The binder covered a helical surface on a rubrerythrin diiron-binding domain-containing protein from unclassified Candidatus Omnitrophota, where exposed aromatic and aliphatic side chains lay among lysines, arginines and glutamates. The binder was an antibody Fv. All structures and binding effects here were computed rather than measured, and may be mistaken.

Target: MLDRHYKQLWETRFLKILESEKEAFLFYKYLIETNKNLLERTKAKPVLEQIMRDEASHARVACKLIRLVRRKKISEREGGNG

Starting Fv: VH: QVQLVQSGAEVKKPGSSVKVSCKASGGSLSNYELSWVRQAPGQGLEWMGWIFSFFGILNYAQKFQGRVIITADESSNTAYMELNSLKSEDTAVYYCAKEEADLSPSGRFRYGNAFGIWGQGTMVTVSS VL: DIVLTQTPLSLPVSLGDQASISCRSSQSLVNVNGYTALHWYLQKPGQSPKLLIYKVSNRFSGVPDRFSGSGSGTDFTLKISRVEAEDLGVYFCSQYVTDDSITFGAGTKLELK

Modelled complex:
């Protein structure tokens, strides 16, 4: 069982990772749209697209971790056995 | 600019299912979070879930977990929401709505996932 | 779920009046990225909702400057400095603090006296 503070801490950490992956994806789309000629000349577009696919994999892992943390039960008892 | 066009109104019997489509034009649907939100007649708005198909991730509102299936088809640029085991209280207008974002260095965080583009709505009536 | 309580539920006005709509949340709306995920929408009769204000106080594109949003913590306000006929409809506040629970207020109907 997780302490309530640790459950919140790790949920927040994984959510921040997930949101960062979503934002990074949009940034790579921005780079591709604003540098079409350079990327064509250098053949760098497939490399950026591979990075975006890696980001998708990371986002899926972050989602799994968030779900695991959210499902963990929190001990709310101080001890209660007498 | 992205536009969202939804399938037409449907009349359904209790216990059946409905599948509403949401076709995007003016941009790829897979690049953004797309949500489904419903509104019963004379009532407020109720979020059902979102899909971000590029990442292959989604979430459902707890109320709809087990009854709703949200999917997307990249080749047709169309998202779908299927609601199963329909009841009369599922009578509502169903909207698809896209998070607002732009292609810029922080263009997703700028709008805080606000729903900037909405479909026209699909009336689903569940009656015996 | 985060509950958003709007007051009033109905707000009768005359054209040219100032209008003020309140949205109170059951908890902080600051998300993991450090911003306050509170948004305002207007739904005119027979239409889809339209985004007015995002992140408390930012007007969306095309929204007139007679609309302003304010607030912090759990208390938020939408103000219309001079109501016009096109402003009539139902106003909703919404929150997107976590990705598994997006909620809306019940709405405030802005209508003519």
């Amino acid at each position: 069982m997780l302490d309530r503070h640790y459950k919140q801490l790790w949920e927040t950490r994984f959510l921040k990772i997930l949101e960062s992956e979503k934002e990074a994806f949009l940034f790579y789309k921005y780079l591709i749209e604003t540098n079409k000629n350079l990327l064509e000349r250098t053949k760098a577009k497939p490399v950026l697209e591979q990075i975006m696919r890696d980001e998708a994999s990371h986002a899926r892992v972050a989602c799994k971790l968030i779900r695991l943390v959210r499902r963990k039960k929190i001990s709310e008892r101080e001890g209660g056995n007498g | 600019q992205v536009q969202l066009v939804q399938s037409g109104a449907e009349v359904k019997k209790p216990g059946s299912s409905v599948k509403v489509s949401c076709k995007a034009s003016g941009g790829s649907l897979s690049n953004y979070e797309l949500s489904w939100v419903r509104q019963a007649p004379g009532q407020g708005l109720e979020w059902m879930g979102w899909i971000f198909s590029f990442f292959g991730i989604l979430n459902y509102a707890q109320k709809f977990q087990g009854r709703v299936i949200i999917t997307a088809d990249e080749s047709s640029n169309t998202a779908y929401m299927e609601l199963n085991s329909l009841k009369s209280e599922d009578t509502a207008v169903y909207y698809c709505a896209k998070e607002e974002a732009d292609l810029s260095p922080s263009g997703r965080f700028r709008y805080g996932n606000a729903f900037g583009i909405w479909g026209q709505g699909t009336m689903v009536t569940v009656s015996s | 779920d985060i509950v958003l309580t709007q007051t009033p539920l109905s707000l009768p006005v005359s054209l040219g009046d100032q209008a003020s709509i309140s949205c109170r949340s059951s908890q902080s709306l600051v998300n993991v990225n450090g911003y306050t995920a509170l948004h305002w929408y207007l739904q005119k009769p027979g239409q889809s909702p339209k985004l007015l204000i995002y992140k408390v106080s930012n007007r969306f594109s095309g929204v007139p400057d007679r609309f302003s949003g304010s607030g912090s913590g759990t208390d938020f306000t939408l103000k219309i400095s001079r109501v016009e006929a096109e402003d009539l409809g139902v106003y909703f506040c919404s929150q997107y603090v976590t990705d598994d629970s997006i909620t809306f207020g019940a709405g405030t109907k802005l209508e003519l006296k």

Numbering is sequential along each chain; H: and L: mark the heavy and light chains, and unprefixed residues are the target's. Initially, three CDR-H2 phenylalanines surrounded Phe25, CDR-H3 reached toward Glu23 and Tyr30, and two light-chain aspartates paired with Arg70.

The first design, H:glycine 56 to glutamine, came out about level with the start in silico. The glutamine turned a glancing CDR-H2 contact with Arg60 into a hydrogen bond, while H:Pro105 lost its contact with Phe27. The start remained the running best.

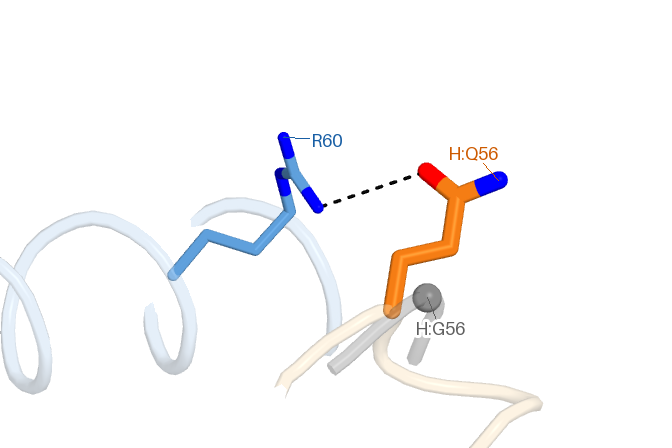
H:glycine 56 to glutamine beside Arg60, with the old residue gray, the new one orange and the target blue. Each close-up shows one of several predicted models, with close polar atoms joined by dashes; a bond that most other predictions lack is treated as absent in the text.

Changing H:leucine 29 to isoleucine gave a predicted gain and was carried forward. Neither CDR-H1 residue touched the target consistently, so the effect was presumably indirect. Elsewhere, Glu23 acquired a salt bridge from H:Arg110 and a hydrogen bond from L:Asn33, while Glu19 lost both its unfavorable proximity to H:Glu33 and its salt bridge with H:Arg108.

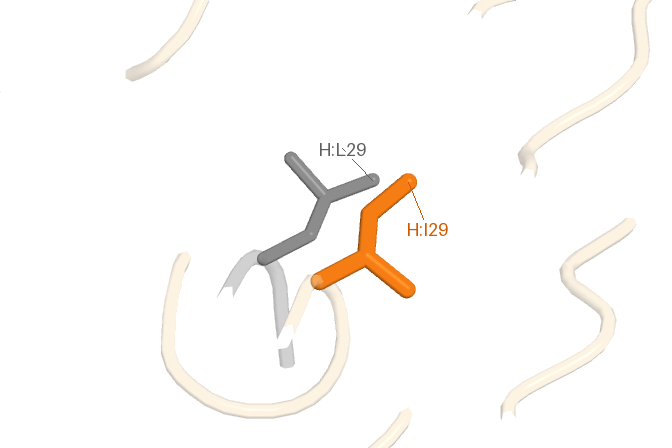
H:leucine 29 to isoleucine, with no target residue near enough to draw.

With H:phenylalanine 55 to proline, the design underperformed the running best in silico. The CDR-H2 ring had spanned two helices, touching Glu21, Lys22, Phe25, Glu55, Ala56 and Ala59. Proline kept only Ala56 and the backbone hydrogen bond to Arg60, probably leaving that space underfilled.

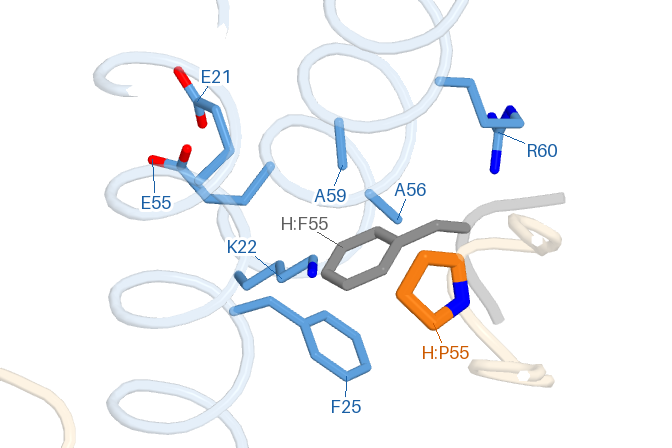
H:phenylalanine 55 to proline among Lys22, Phe25, Ala56 and Arg60.

H:glycine 56 to isoleucine brought a predicted loss. Like glycine, isoleucine only grazed Arg60, and Glu23 lost its links to H:Arg110 and L:Asn33. The branched side chain may have shifted the fit while adding nothing locally.

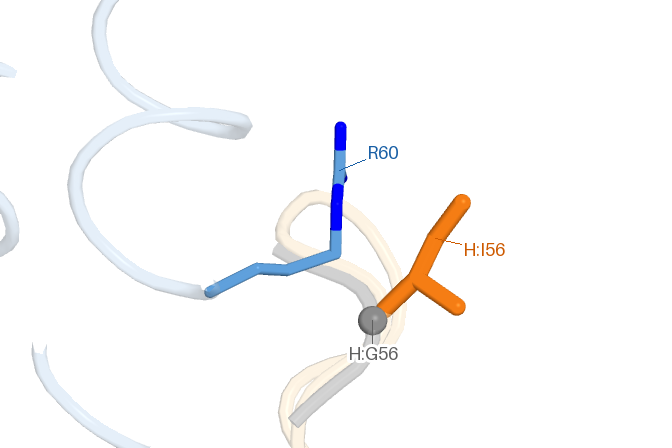
H:glycine 56 to isoleucine beside Arg60.

H:asparagine 31 to aspartate produced a large predicted gain and became the running best. Asparagine had rested against Phe25 and Lys29 from CDR-H1. Aspartate, nearly identical in shape, kept the Phe25 contact and formed a salt bridge with Lys29, so the added charge was the likely cause.

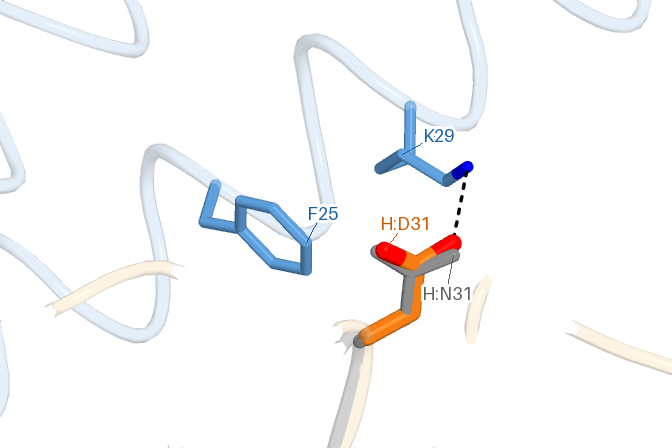
H:asparagine 31 to aspartate with Phe25 and Lys29.

Mutating H:phenylalanine 55 to aspartate caused a large predicted loss. The complex could not be modelled reliably, leaving the new contacts unknown. Plausibly, a short carboxylate was a poor substitute for a ring lodged against Phe25, Ala56 and Ala59, especially near acidic Glu21.

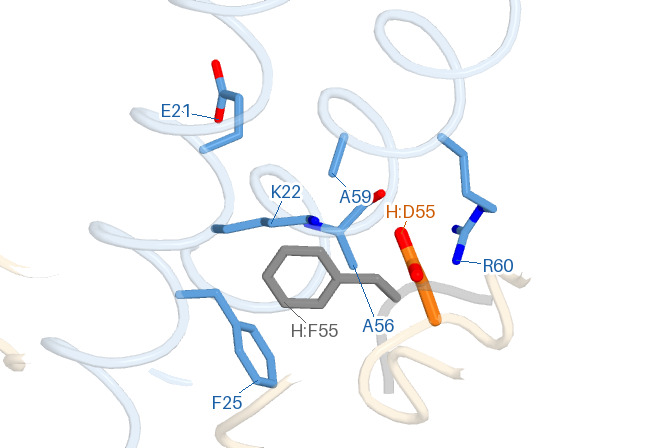
H:phenylalanine 55 to aspartate, with Glu21, Phe25, Ala56 and Ala59.

In CDR-H3, H:serine 104 to asparagine underperformed in silico. Serine had merely brushed Tyr30, and asparagine found no stable partner. So small a difference did not explain the result.

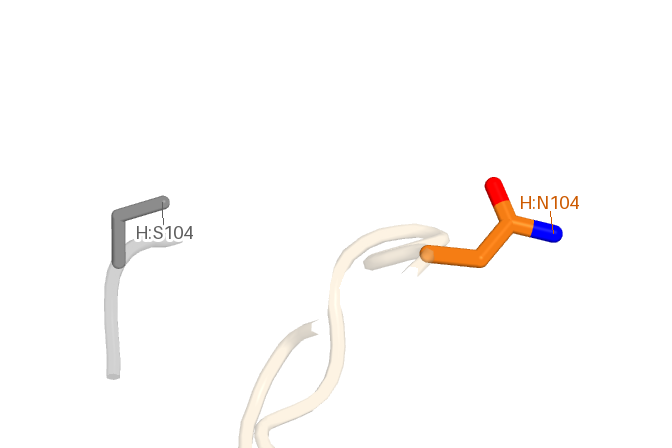
H:serine 104 to asparagine, with the old binder overlaid on the new pose.

For H:leucine 103 to arginine, the outcome was a predicted loss. This CDR-H3 position traded a hydrophobic contact with Leu26 for a salt bridge to the target's Glu33. Meanwhile H:Tyr111 lost its packing against Lys22 and Leu26, and H:Arg110 its bridge to Glu23, apparently costing more than the new ion pair returned.

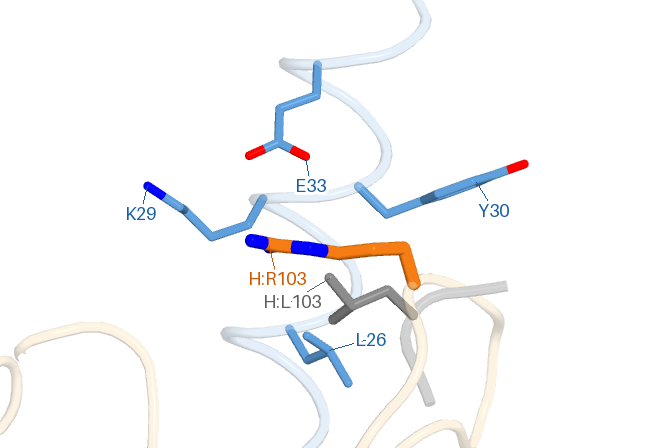
H:leucine 103 to arginine near the target's Leu26, Tyr30 and Glu33.

The design carrying H:phenylalanine 109 to tyrosine underperformed in silico. Phenylalanine had covered Leu26, Phe27 and Tyr30 from CDR-H3, whereas tyrosine held only Leu26. The hydroxyl may have kept the ring from settling into this largely nonpolar patch.

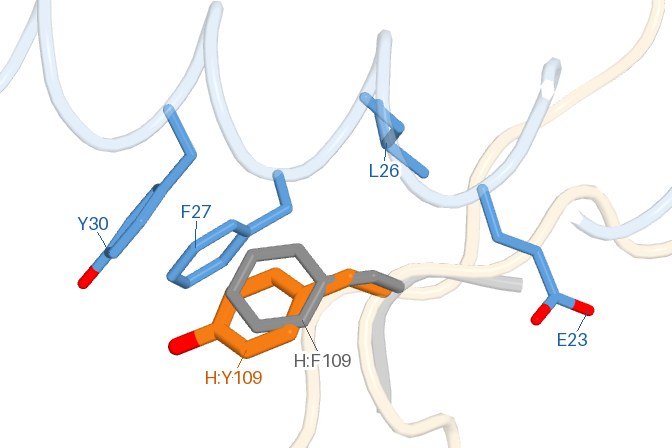
H:phenylalanine 109 to tyrosine with Leu26, Phe27 and Tyr30.

H:proline 105 to methionine, in the same loop, led to a predicted loss. Its contact moved from Tyr30 to Phe27, while H:Phe109 left Tyr30 and H:Arg110 lost its salt bridge. Proline's rigidity had perhaps helped position those neighbors.

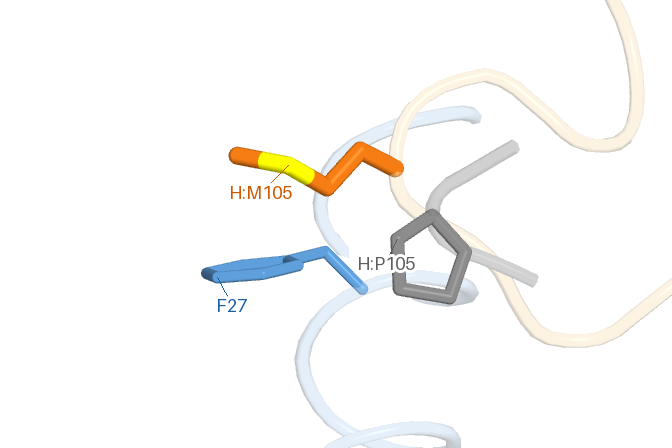
H:proline 105 to methionine beside Phe27, with the old binder overlaid on the new pose.

Shortening H:glutamate 33 to aspartate in CDR-H1 also gave a predicted loss. The salt bridge to Lys22 survived, but H:Tyr111 no longer lay against that lysine and H:Arg110 let go of Glu23. Keeping the bridge with a shorter arm may have disturbed its surroundings.

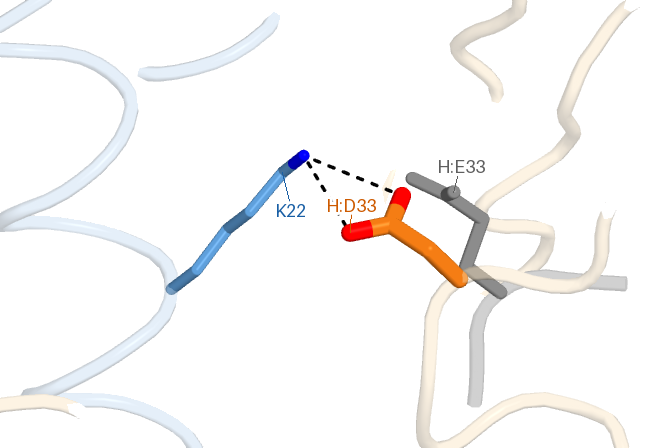
H:glutamate 33 to aspartate beside Lys22.

In CDR-H2, H:phenylalanine 52 to leucine underperformed in silico. The ring had touched both Lys22 and Phe25; leucine reached only Lys22, and H:Phe109 came off Phe27 and Tyr30. New contacts elsewhere apparently did not compensate for the smaller side chain.

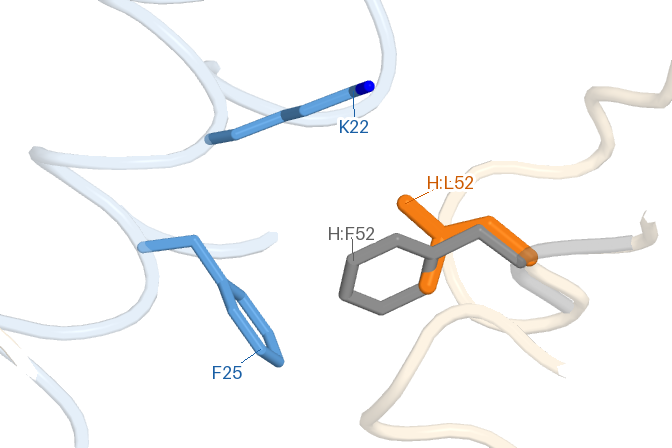
H:phenylalanine 52 to leucine with Lys22 and Phe25.

H:tyrosine 111 to glutamine resulted in a predicted loss. This CDR-H3 tyrosine had lain across Lys22, Glu23 and Leu26 while hydrogen-bonding to the Lys22 backbone. Glutamine retained only the packing against Lys22, suggesting that a flexible polar group could not replace the ring.

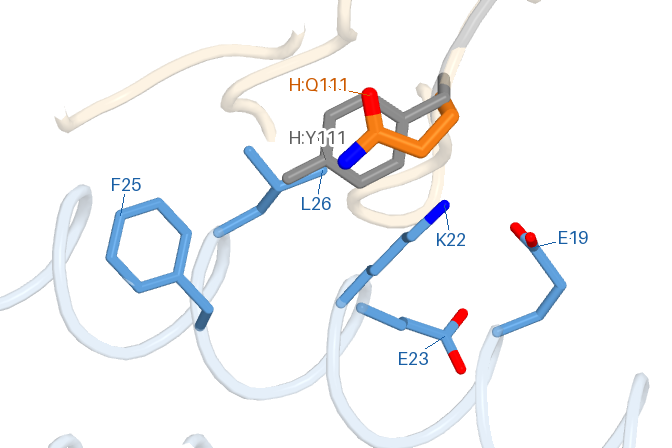
H:tyrosine 111 to glutamine near Lys22, Glu23 and Leu26.

H:tyrosine 111 to tryptophan outperformed the running best in silico and replaced it. Tryptophan preserved the backbone hydrogen bond and the packing against Lys22 and Leu26, although it lost Glu23, and H:Leu103 left Leu26. The broader ring may have fitted more snugly, but the contacts alone did not explain the gain.

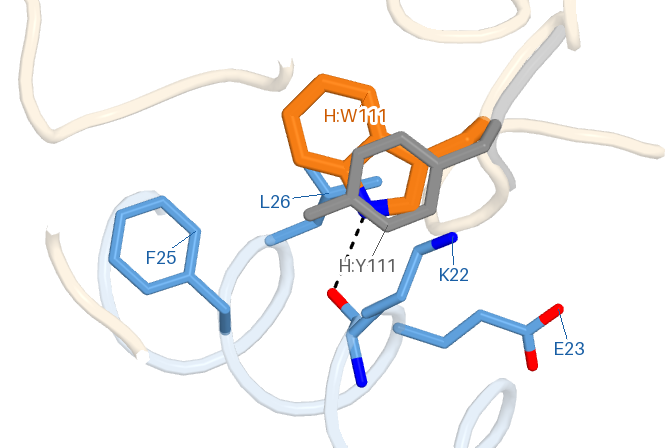
H:tyrosine 111 to tryptophan near Lys22, Phe25 and Leu26.

On that background, H:phenylalanine 55 to tyrosine made no appreciable predicted difference and was not kept. Tyrosine retained most ring contacts and added hydrogen bonds to the backbones of Glu21 and Phe25, but lost Lys22. The cost of burying a hydroxyl may have offset those bonds.

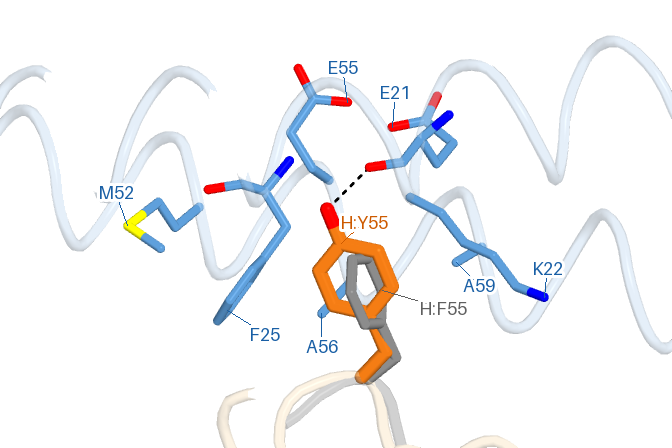
H:phenylalanine 55 to tyrosine among Glu21, Lys22, Phe25 and Ala56.

Next door, H:phenylalanine 54 to methionine underperformed in silico. Phenylalanine had joined Phe25 on one helix to Met52 and Ala56 on the other. Methionine touched only Phe25, implying that the ring's breadth mattered as well as its hydrophobicity.

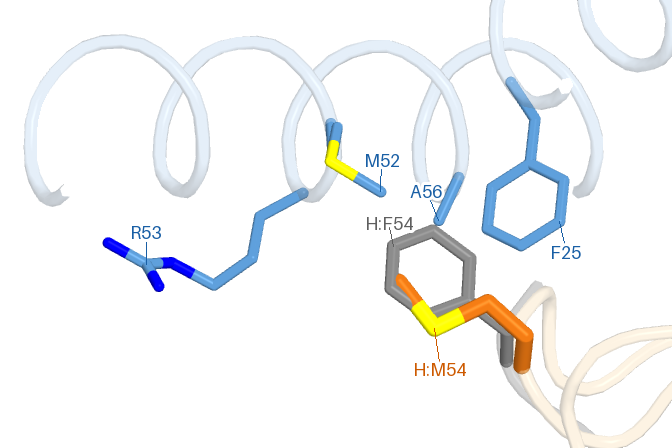
H:phenylalanine 54 to methionine with Phe25, Met52 and Ala56.

The best design overall combined H:leucine 29 to isoleucine, H:asparagine 31 to aspartate and H:tyrosine 111 to tryptophan. It showed a large predicted gain over the start, with a confidently modelled interface.

Final Fv: VH: QVQLVQSGAEVKKPGSSVKVSCKASGGSISDYELSWVRQAPGQGLEWMGWIFSFFGILNYAQKFQGRVIITADESSNTAYMELNSLKSEDTAVYYCAKEEADLSPSGRFRWGNAFGIWGQGTMVTVSS VL: DIVLTQTPLSLPVSLGDQASISCRSSQSLVNVNGYTALHWYLQKPGQSPKLLIYKVSNRFSGVPDRFSGSGSGTDFTLKISRVEAEDLGVYFCSQYVTDDSITFGAGTKLELK

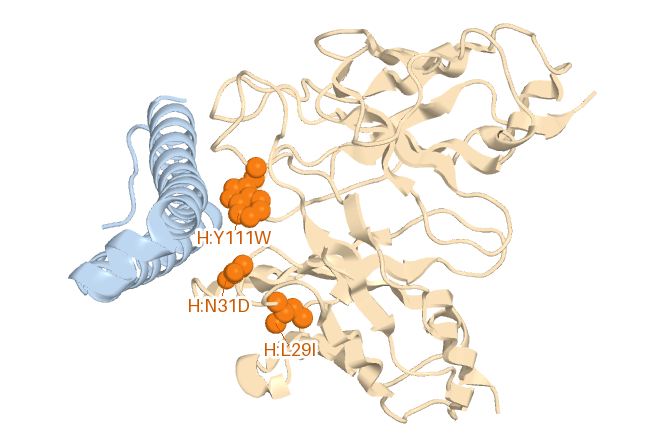
The final complex, with the target pale blue, the binder pale orange and the mutated side chains as orange spheres.

Against this target, the predictions favored an aromatic core bordered by complementary charges. H:Phe52, H:Phe54 and H:Phe55 enclosed Phe25, with tyrosine tolerated at H:55. H:Phe109 covered Leu26, Phe27 and Tyr30, and H:111 did best with tryptophan, a broad ring able to donate a hydrogen bond. Around them, H:Asp31 paired with Lys29 and the longer H:Glu33 with Lys22; L:Asp99 and L:Asp100 paired with Arg70 but were never varied. Isoleucine was preferred at H:29, away from direct contact.

The predictions argued against replacing the core rings with nonaromatic residues, above all aspartate at H:55, and against adding a hydroxyl at H:109 or isoleucine at H:56. They also favored keeping H:Leu103, H:Ser104 and H:Pro105 over the alternatives tried. A new polar bond was not enough by itself: the clearest predicted gain came from matching a target charge with almost no change in side-chain shape.